Designing a minibinder against a bacterial class III aminotransferase-fold enzyme

The surface in question was a patch of helix, strand and loop, mixing charged and hydrophobic side chains, on a bacterial pyridoxal phosphate-dependent enzyme of the aminotransferase class III fold. Every structure and binding outcome here came from a prediction model, not from measurement.

Target sequence: PGTHGSTFGGNPLAIAISTAALDVLKDEQLVERSERLGSFLLKALLQLKHPSIKEIRGSGLFIGIELNTDAAPFVDQLIQRGILCKDTHRTIIRLSPPLVIDKEEINQIVAAFQDVFKN

Starting binder, 92 residues: ESLASFLVETMGIPPENMLELIKLIKKKAKKEGKEEAEDIAEDVIDAGEDDPRQILIIAVLIIKKMAKSKEEAEKYIKEIEKDYRKYLKKVQ

The predicted pose of the binder on its target:
């Protein structure tokens, strides 16, 4: 019982994993959740009006805020307000909230950005 | 599908191999003239994202952003999967 001949050579398993992972991900509600909540967050951040902001872009909950200046001072202020983010390439604020985030937490992120990016 | 999810979750593909998926997406976005998608892909690579589920979700969403239709997104996915499969054979 249970003696399936599941033998294989080399690393076809790693190839099957990567290929099938994209197929599985298309069927999971996590993609829909990230897209829905990320769009909500991105739309709110796009309302920011600050001369230091060059571009805001993102896909799902993975969002970048590119500045005309060093991002570190802004990141420091956001971290002081409890927002997990970091600077990359000197001028970009990287914001990637966890997949389990809810809208109340997103609103807190937006409020922190509004406070930090006040003129 | 379920077997694939099980294998992804239990086999522990190194983050650098998962990020190659994003690098291939960046290359495709550049070839197709999709500047925003290319920039987002670069941001992901630079951030060094190491959560396999996040990388896969981001990959799908970047491809959807590049595509003008669901059919075009599926075409991009197949092309990128083919190149990723070749990459994984080389590093294994």

Each trial applied replacements to the template, meaning the best design up to that point.

Trial 1. With L61I and R85F applied, predicted binding was reduced. These put a branched side chain in the binder's helix 4 and an aromatic ring in place of a charge in helix 5. Neither the starting design nor the variant docked convincingly, so contacts offered no explanation.

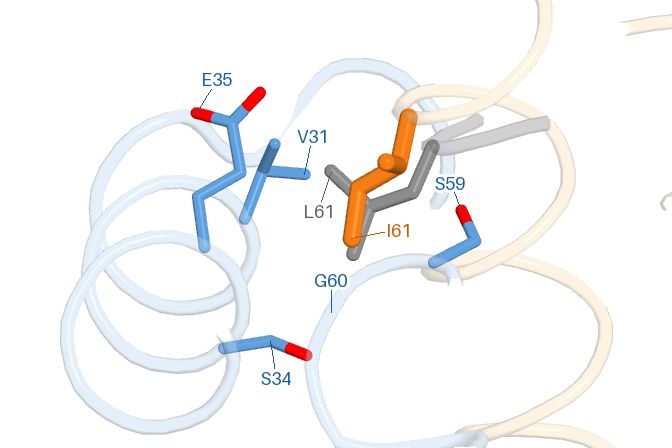
L61I near target Val31, Ser34, Glu35 and Ser59, with the old side chain gray, the new one orange and target residues blue. Only one of the repeated predictions is pictured each time, with dashes for its possible hydrogen bonds; some don't hold up in repeat predictions, and the text doesn't count them.

Trial 2. The model suggested that I58W and L61Y left affinity lower than before. Two large aromatics in helix 4 may have been hard to accommodate, but there was still no reliable complex to inspect.

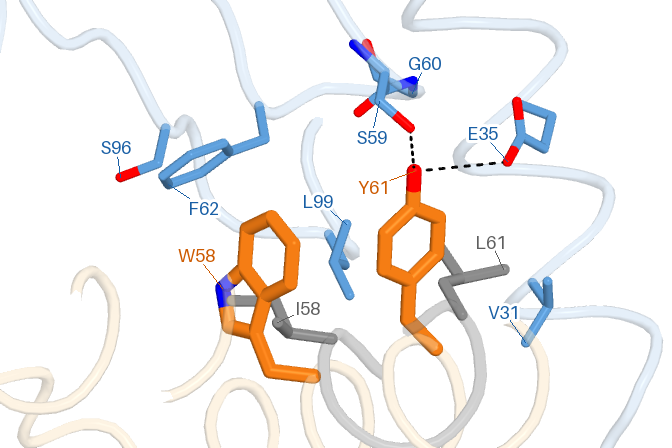
L61Y and I58W near target Val31, Glu35, Ser59 and Phe62.

Trial 3. A4L and I58L together favored binding in the prediction, and a defined complex emerged. Leu4, in helix 1, rested on target Val24, while Leu58, in helix 4, lay against target Phe62. Each leucine had a hydrophobic partner, which plausibly helped seat the binder, though their contributions could not be separated. This became the template.

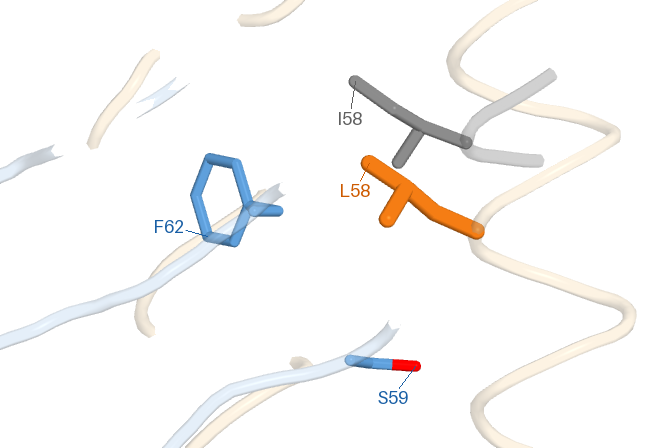
I58L beside target Ser59 and Phe62.

Trial 4. The D43N, A47E, K65R variant was a weaker predicted binder than the template, and its placement became uncertain. In helix 3, Asp43 had formed salt bridges with target Arg57 and Arg94, and Ala47 had touched target Phe62. Binder Lys65 had only grazed the surface. Neutralizing an acid held by arginines was a likely cost, but it was not tested alone.

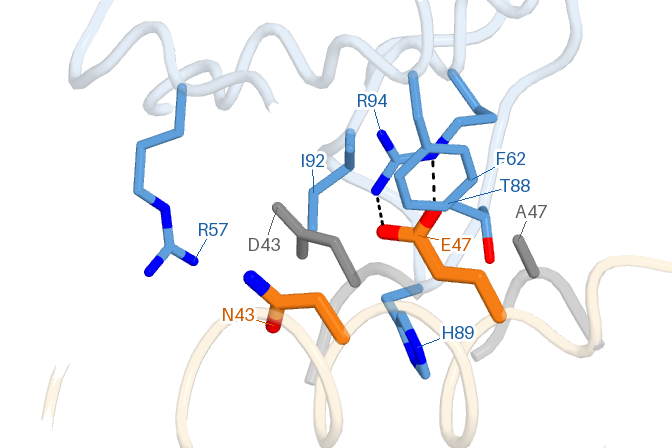
A47E and D43N near target Arg57, Phe62, His89 and Arg94.

Trial 5. L4A with L58A appeared to compromise modelled binding. Alanine has little reach toward target Val24 or Phe62, where the leucines had sat, and the binder no longer settled into a clear position. This supported the idea that at least one of those hydrophobic contacts mattered.

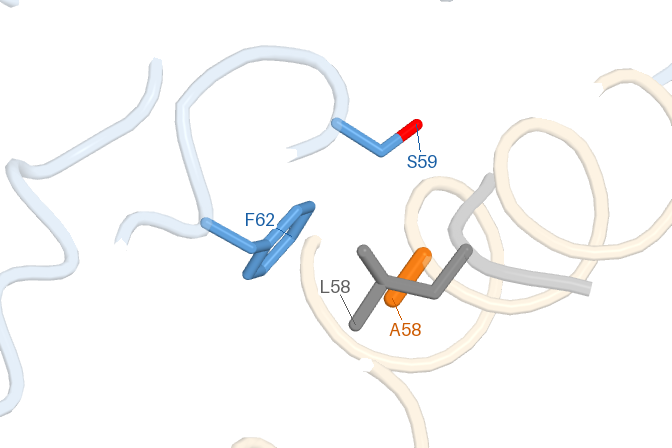
L58A beside target Ser59 and Phe62.

Trial 6. When N17A, K64H and K65Q were made, the binder was predicted to bind worse, with no dependable docking. Its loop residue Asn17 had made no steady contact, and Lys65 had merely brushed target Gly58 and Ser59. Lys64, in helix 4, had paired with target Glu35, so swapping it for a shorter, mostly neutral histidine was the likeliest problem.

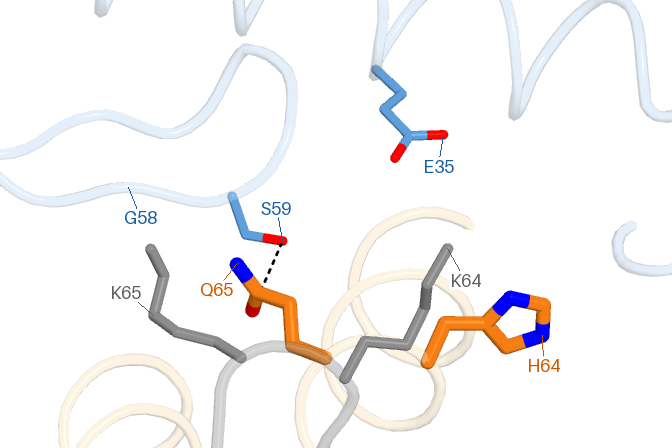
K65Q and K64H near target Glu35, Gly58 and Ser59.

Trial 7. With I13M and D39N applied, predicted binding was roughly maintained. Binder loop position 13 had no lasting contact as either residue. In helix 3, Asp39 had also lacked a partner, and Asn39 just reached target Arg57 as the binder shifted. Both sites looked peripheral, and the template was kept.

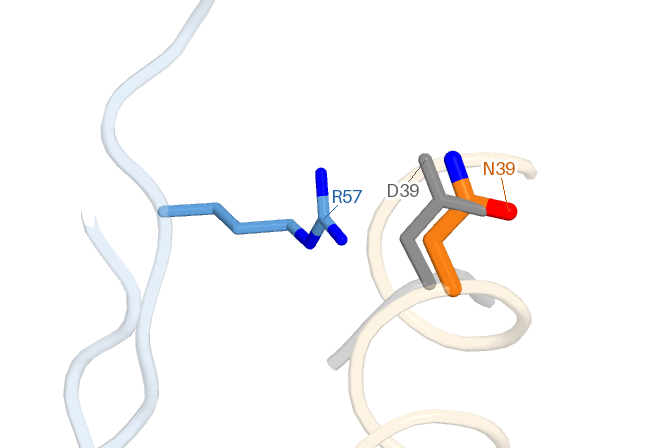
D39N beside target Arg57.

Trial 8. The model suggested that I13W and Q54L lowered affinity, and it could no longer place the binder reliably. Binder Ile13 had made no regular contact, and Gln54, in helix 4, had only skimmed target Leu99. Tryptophan added bulk and leucine removed a polar group, but the old contacts did not explain the decline.

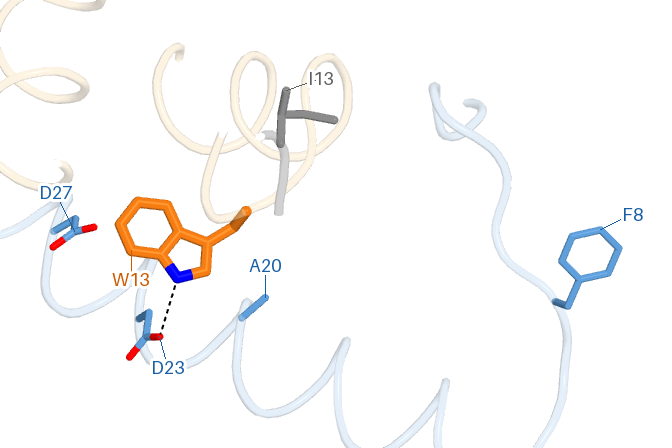
I13W near target Phe8, Ala20, Asp23 and Asp27.

Trial 9. D43N, R53K and L61M strongly disfavored predicted binding and left the docking unresolved. Asp43 again lost the charge that had engaged target Arg57 and Arg94. In helix 4, Arg53 had paired with target Asp27 and leaned on Leu30, while binder Leu61 had covered target Val31, Glu35 and Ser59. The other two swaps were conservative, so suspicion fell on D43N, without proof.

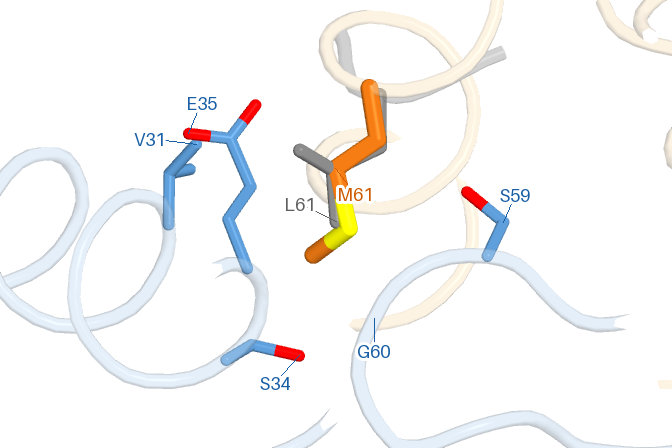
L61M near target Val31, Ser34, Glu35 and Ser59.

Trial 10. The R53E, Q54R variant was a far stronger predicted binder than the template. Position 53 traded its salt bridge to target Asp27 for one to Lys26, though it now sat close to Asp27's like charge. Where Gln54 had hardly reached target Leu99, Arg54 lay against it and hydrogen bonded to the backbone of target Pro97. Arginine's long stem and terminal donors seemed well suited to that loop. The binder also shifted, bringing its Ser2 onto target Glu28 and its Leu4 onto target Asp27. Both replacements entered the template.

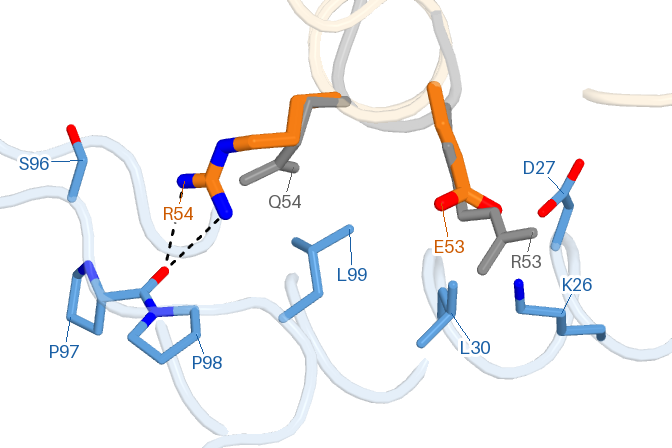
R53E and Q54R near target Lys26, Asp27, Pro97 and Leu99.

Trial 11. I40E with R54Y appeared to compromise modelled binding severely. Ile40, in helix 3, had covered target Gly58 and Ser59, whereas glutamate hydrogen bonded to Ser59. Tyr54 kept the Pro97 backbone bond and Leu99 contact and added target Phe62 and Ser96, while binder Asp43 slipped off Phe62. Putting a charge in place of close hydrophobic packing may have outweighed the additions.

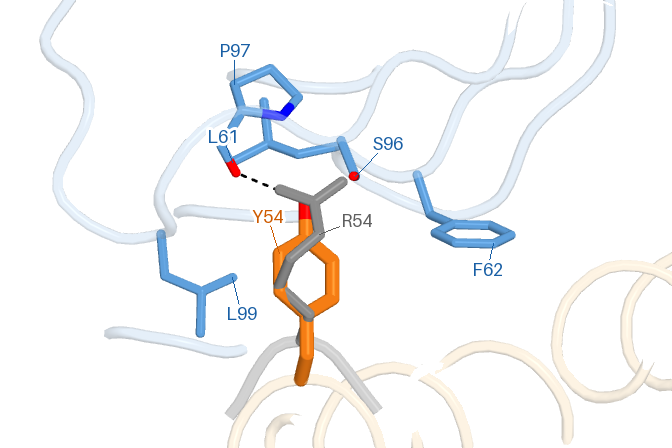
R54Y near target Phe62, Ser96, Pro97 and Leu99, with the old binder laid onto the new pose.

Trial 12. When V44Y and K65R were made, the binder was predicted to bind far worse. Val44, in helix 3, had rested on target Phe62. Tyrosine kept that contact and reached target Arg94 and the backbones of Ile63 and Leu95, while binder Arg65 bonded to the backbone of target Gly58. However, the binder moved: its Asp43 and Ala47 left Phe62, and the salt bridge from Asp43 to Arg94 broke. The larger ring probably pushed helix 3 out of place.

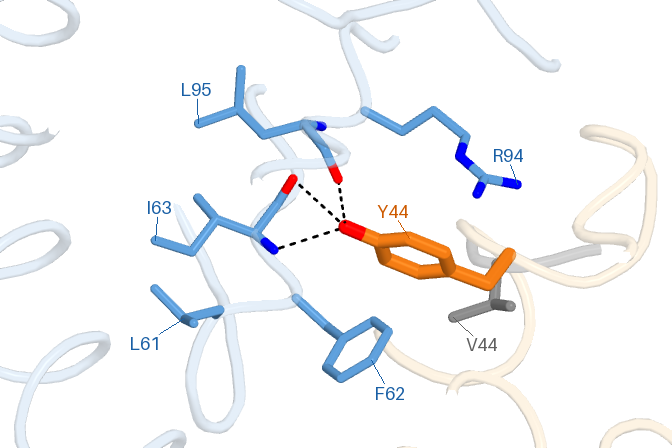
V44Y near target Phe62, Ile63, Arg94 and Leu95, with the old binder laid onto the new pose.

Trial 13. With L4H and L58N applied, predicted binding was reduced. Leu4 had lain along target Asp27 and Glu28, but histidine found no stable partner. Asn58 only skimmed target Ser59 and Phe62, whose ring leucine had covered. In the shifted complex, binder Ser2 lost target Glu28 and binder Glu53 lost its salt bridge to Lys26. Polar side chains seemed poor substitutes for the leucine pair.

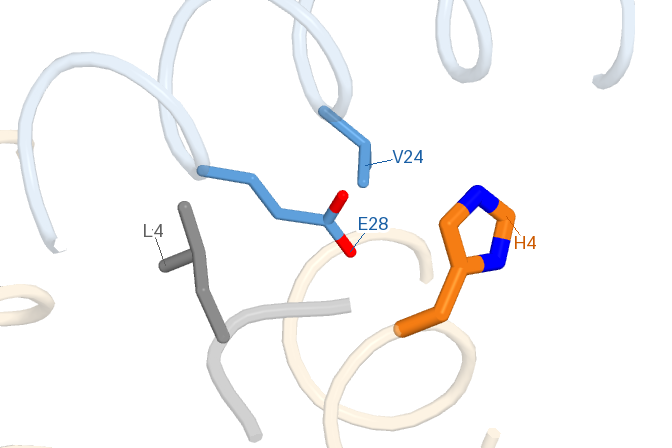
L4H near target Val24 and Glu28, with the old binder laid onto the new pose.

Trial 14. The model suggested that E53D and K64S left affinity far lower. Asp53, a carbon shorter than glutamate, lost the salt bridge to target Lys26 yet stayed near the repelling Asp27. Ser64 gave up lysine's packing and salt bridge with target Glu35. The binder shifted, presumably because helix 4 had lost charge pairing at both ends.

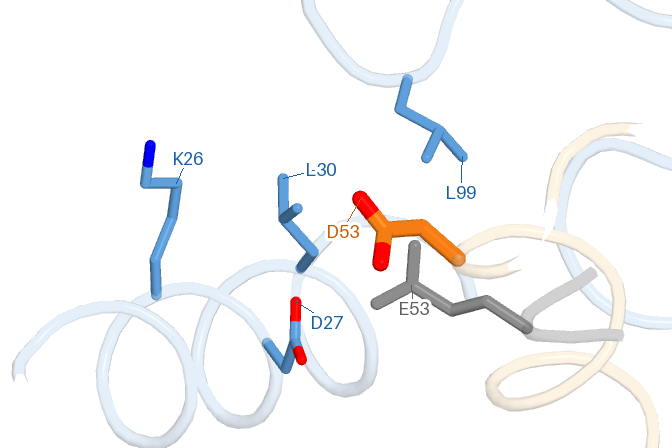
E53D near target Lys26, Asp27, Leu30 and Leu99.

Trial 15. L4M, V44T and V60I strongly disfavored predicted binding. Met4 preserved leucine's contacts with target Asp27 and Glu28, and Ile60, in helix 4, sat more firmly on target Val31 than valine had. Thr44, however, lost valine's hold on target Phe62 and only grazed Arg94. Binder Asp43 and Ala47 also left Phe62, and Asp43 lost its salt bridge to Arg94. This echoed trial 12, suggesting that helix 3 depended on a small, nonpolar residue at 44.

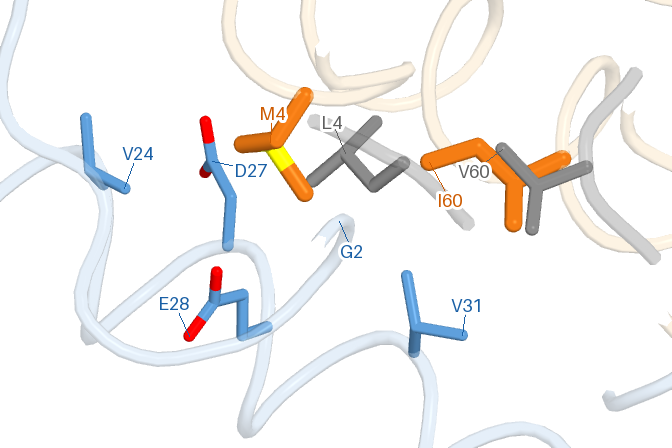
L4M and V60I near target Val24, Asp27, Glu28 and Val31.

Trial 16. The L58F, I62V variant was a much weaker predicted binder than the template. Phe58 contacted target Phe62 as leucine had. In helix 4, Ile62 had brushed target Ser59, and Val62 hydrogen bonded to it through its own backbone. Binder Ala47 gained target Arg94, and binder Arg54 gained bonds to target Ser96. The contacts did not account for the drop.

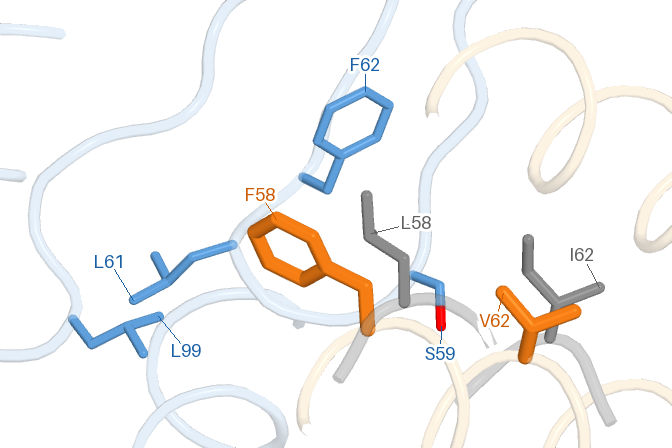
L58F and I62V near target Ser59, Leu61, Phe62 and Leu99.

Trial 17. S5E, E53A and L61E appeared to compromise modelled binding badly. Binder Ser5 had lightly touched target Val24 and Glu28, whereas Glu5 took over the Lys26 salt bridge that Ala53 could not make. Binder Leu61 had covered target Val31, Ser34 and Glu35. Its replacement hydrogen bonded to Ser34 and Ser59, but left Val31 and put a negative charge beside Glu35, a likely penalty. The binder shifted, pulling its Leu4 off target Asp27 and Glu28.

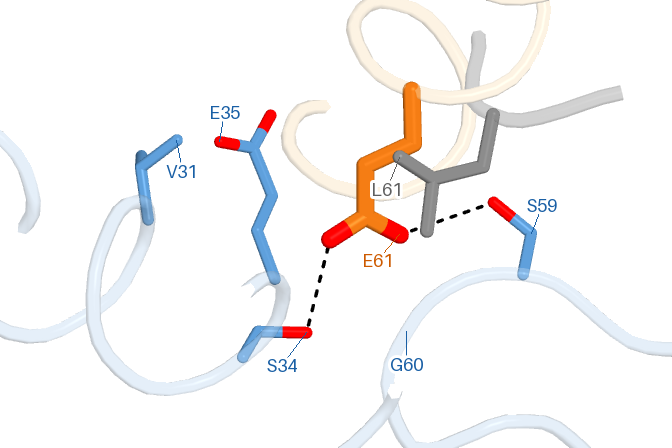
L61E near target Val31, Ser34, Glu35 and Ser59.

Trial 18. When I22M, A47E and I62L were made, the binder was predicted to bind better. Binder position 22, in helix 2, remained without a steady contact, and binder position 62 still only grazed target Ser59. Glu47 traded alanine's Phe62 contact for packing on target Thr88 and His89 and a salt bridge with Arg94. Binder Ile40 gained target Phe62, Glu53 reached target Leu99, and Arg54 added a bond to the backbone of target Leu61. A47E was the most plausible contributor, and unlike in trial 4, Asp43 was intact alongside it. All three replacements were carried forward.

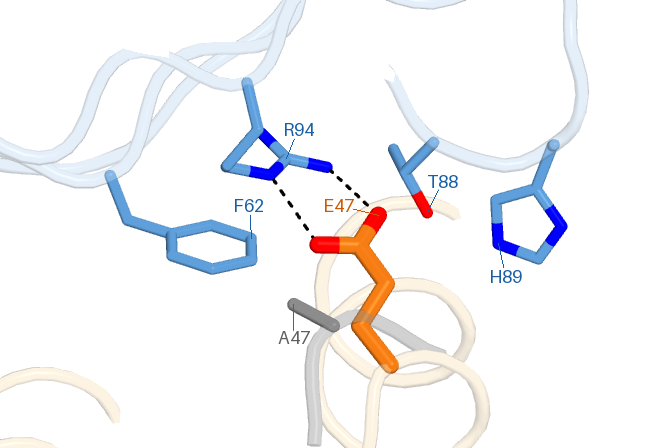
A47E near target Phe62, Thr88, His89 and Arg94.

Trial 19. With S2A, E36I and I40A applied, predicted binding was sharply reduced, and no trustworthy complex remained. Binder Ser2 had hydrogen bonded to target Glu28, which alanine's side chain cannot do. In helix 3, Glu36 had been marginal, but Ile40 had spanned target Arg57, Gly58, Ser59 and Phe62. Trimming that broad contact was probably costly, though it was not isolated.

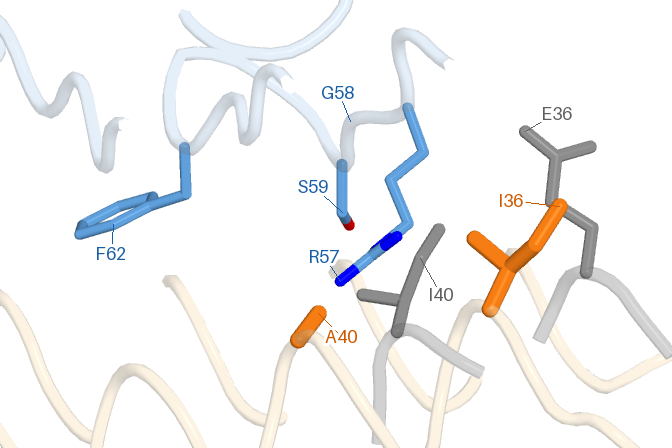
I40A and E36I near target Arg57, Gly58, Ser59 and Phe62.

The best design came from trial 18 and carried A4L, I22M, A47E, R53E, Q54R, I58L and I62L. It had a well-defined modelled interface and was predicted to bind far better than the start.

Final sequence: ESLLSFLVETMGIPPENMLELMKLIKKKAKKEGKEEAEDIAEDVIDEGEDDPERILILAVLLIKKMAKSKEEAEKYIKEIEKDYRKYLKKVQ

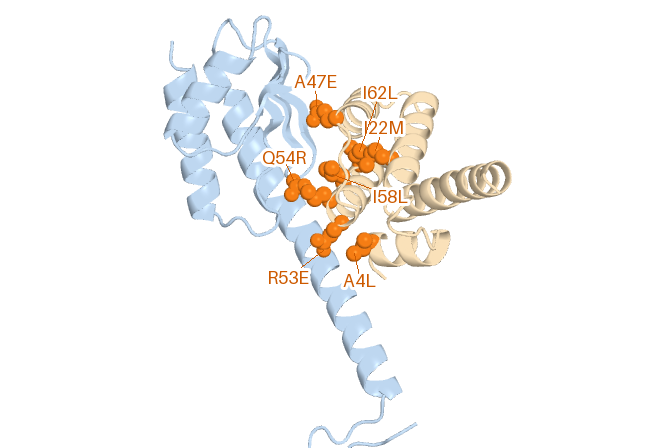
The whole final complex, with the target pale blue, the binder pale orange and side chains that differ from the start as orange spheres.

On this target, the predictions favored aliphatic packing surrounded by charge pairs. Binder Ile40, Val44 and Leu58 gathered around target Phe62. Binder Ile57 covered target Leu30, Val31 and Leu99, while binder Leu4 and Leu61 lay along the target's helical stretch, with Ser2 and Ser5 hydrogen bonding to its Glu28.

The preferred charges were acids at binder 43 and 47 facing target Arg57 and Arg94, a glutamate at 53 long enough to reach target Lys26, and a lysine at 64 for target Glu35. Arginine at 54 suited the target's Leu99 and nearby backbone.

Since replacements were always tested in groups, the warnings are inferences. The predictions argued against aromatic bulk at binder 44 and 58, polar or shrunken side chains at the hydrophobic positions, an acid at 61, and shortening or neutralizing the salt-bridging residues. Extra contacts counted for little when the established ones around target Phe62 and Arg94 were lost.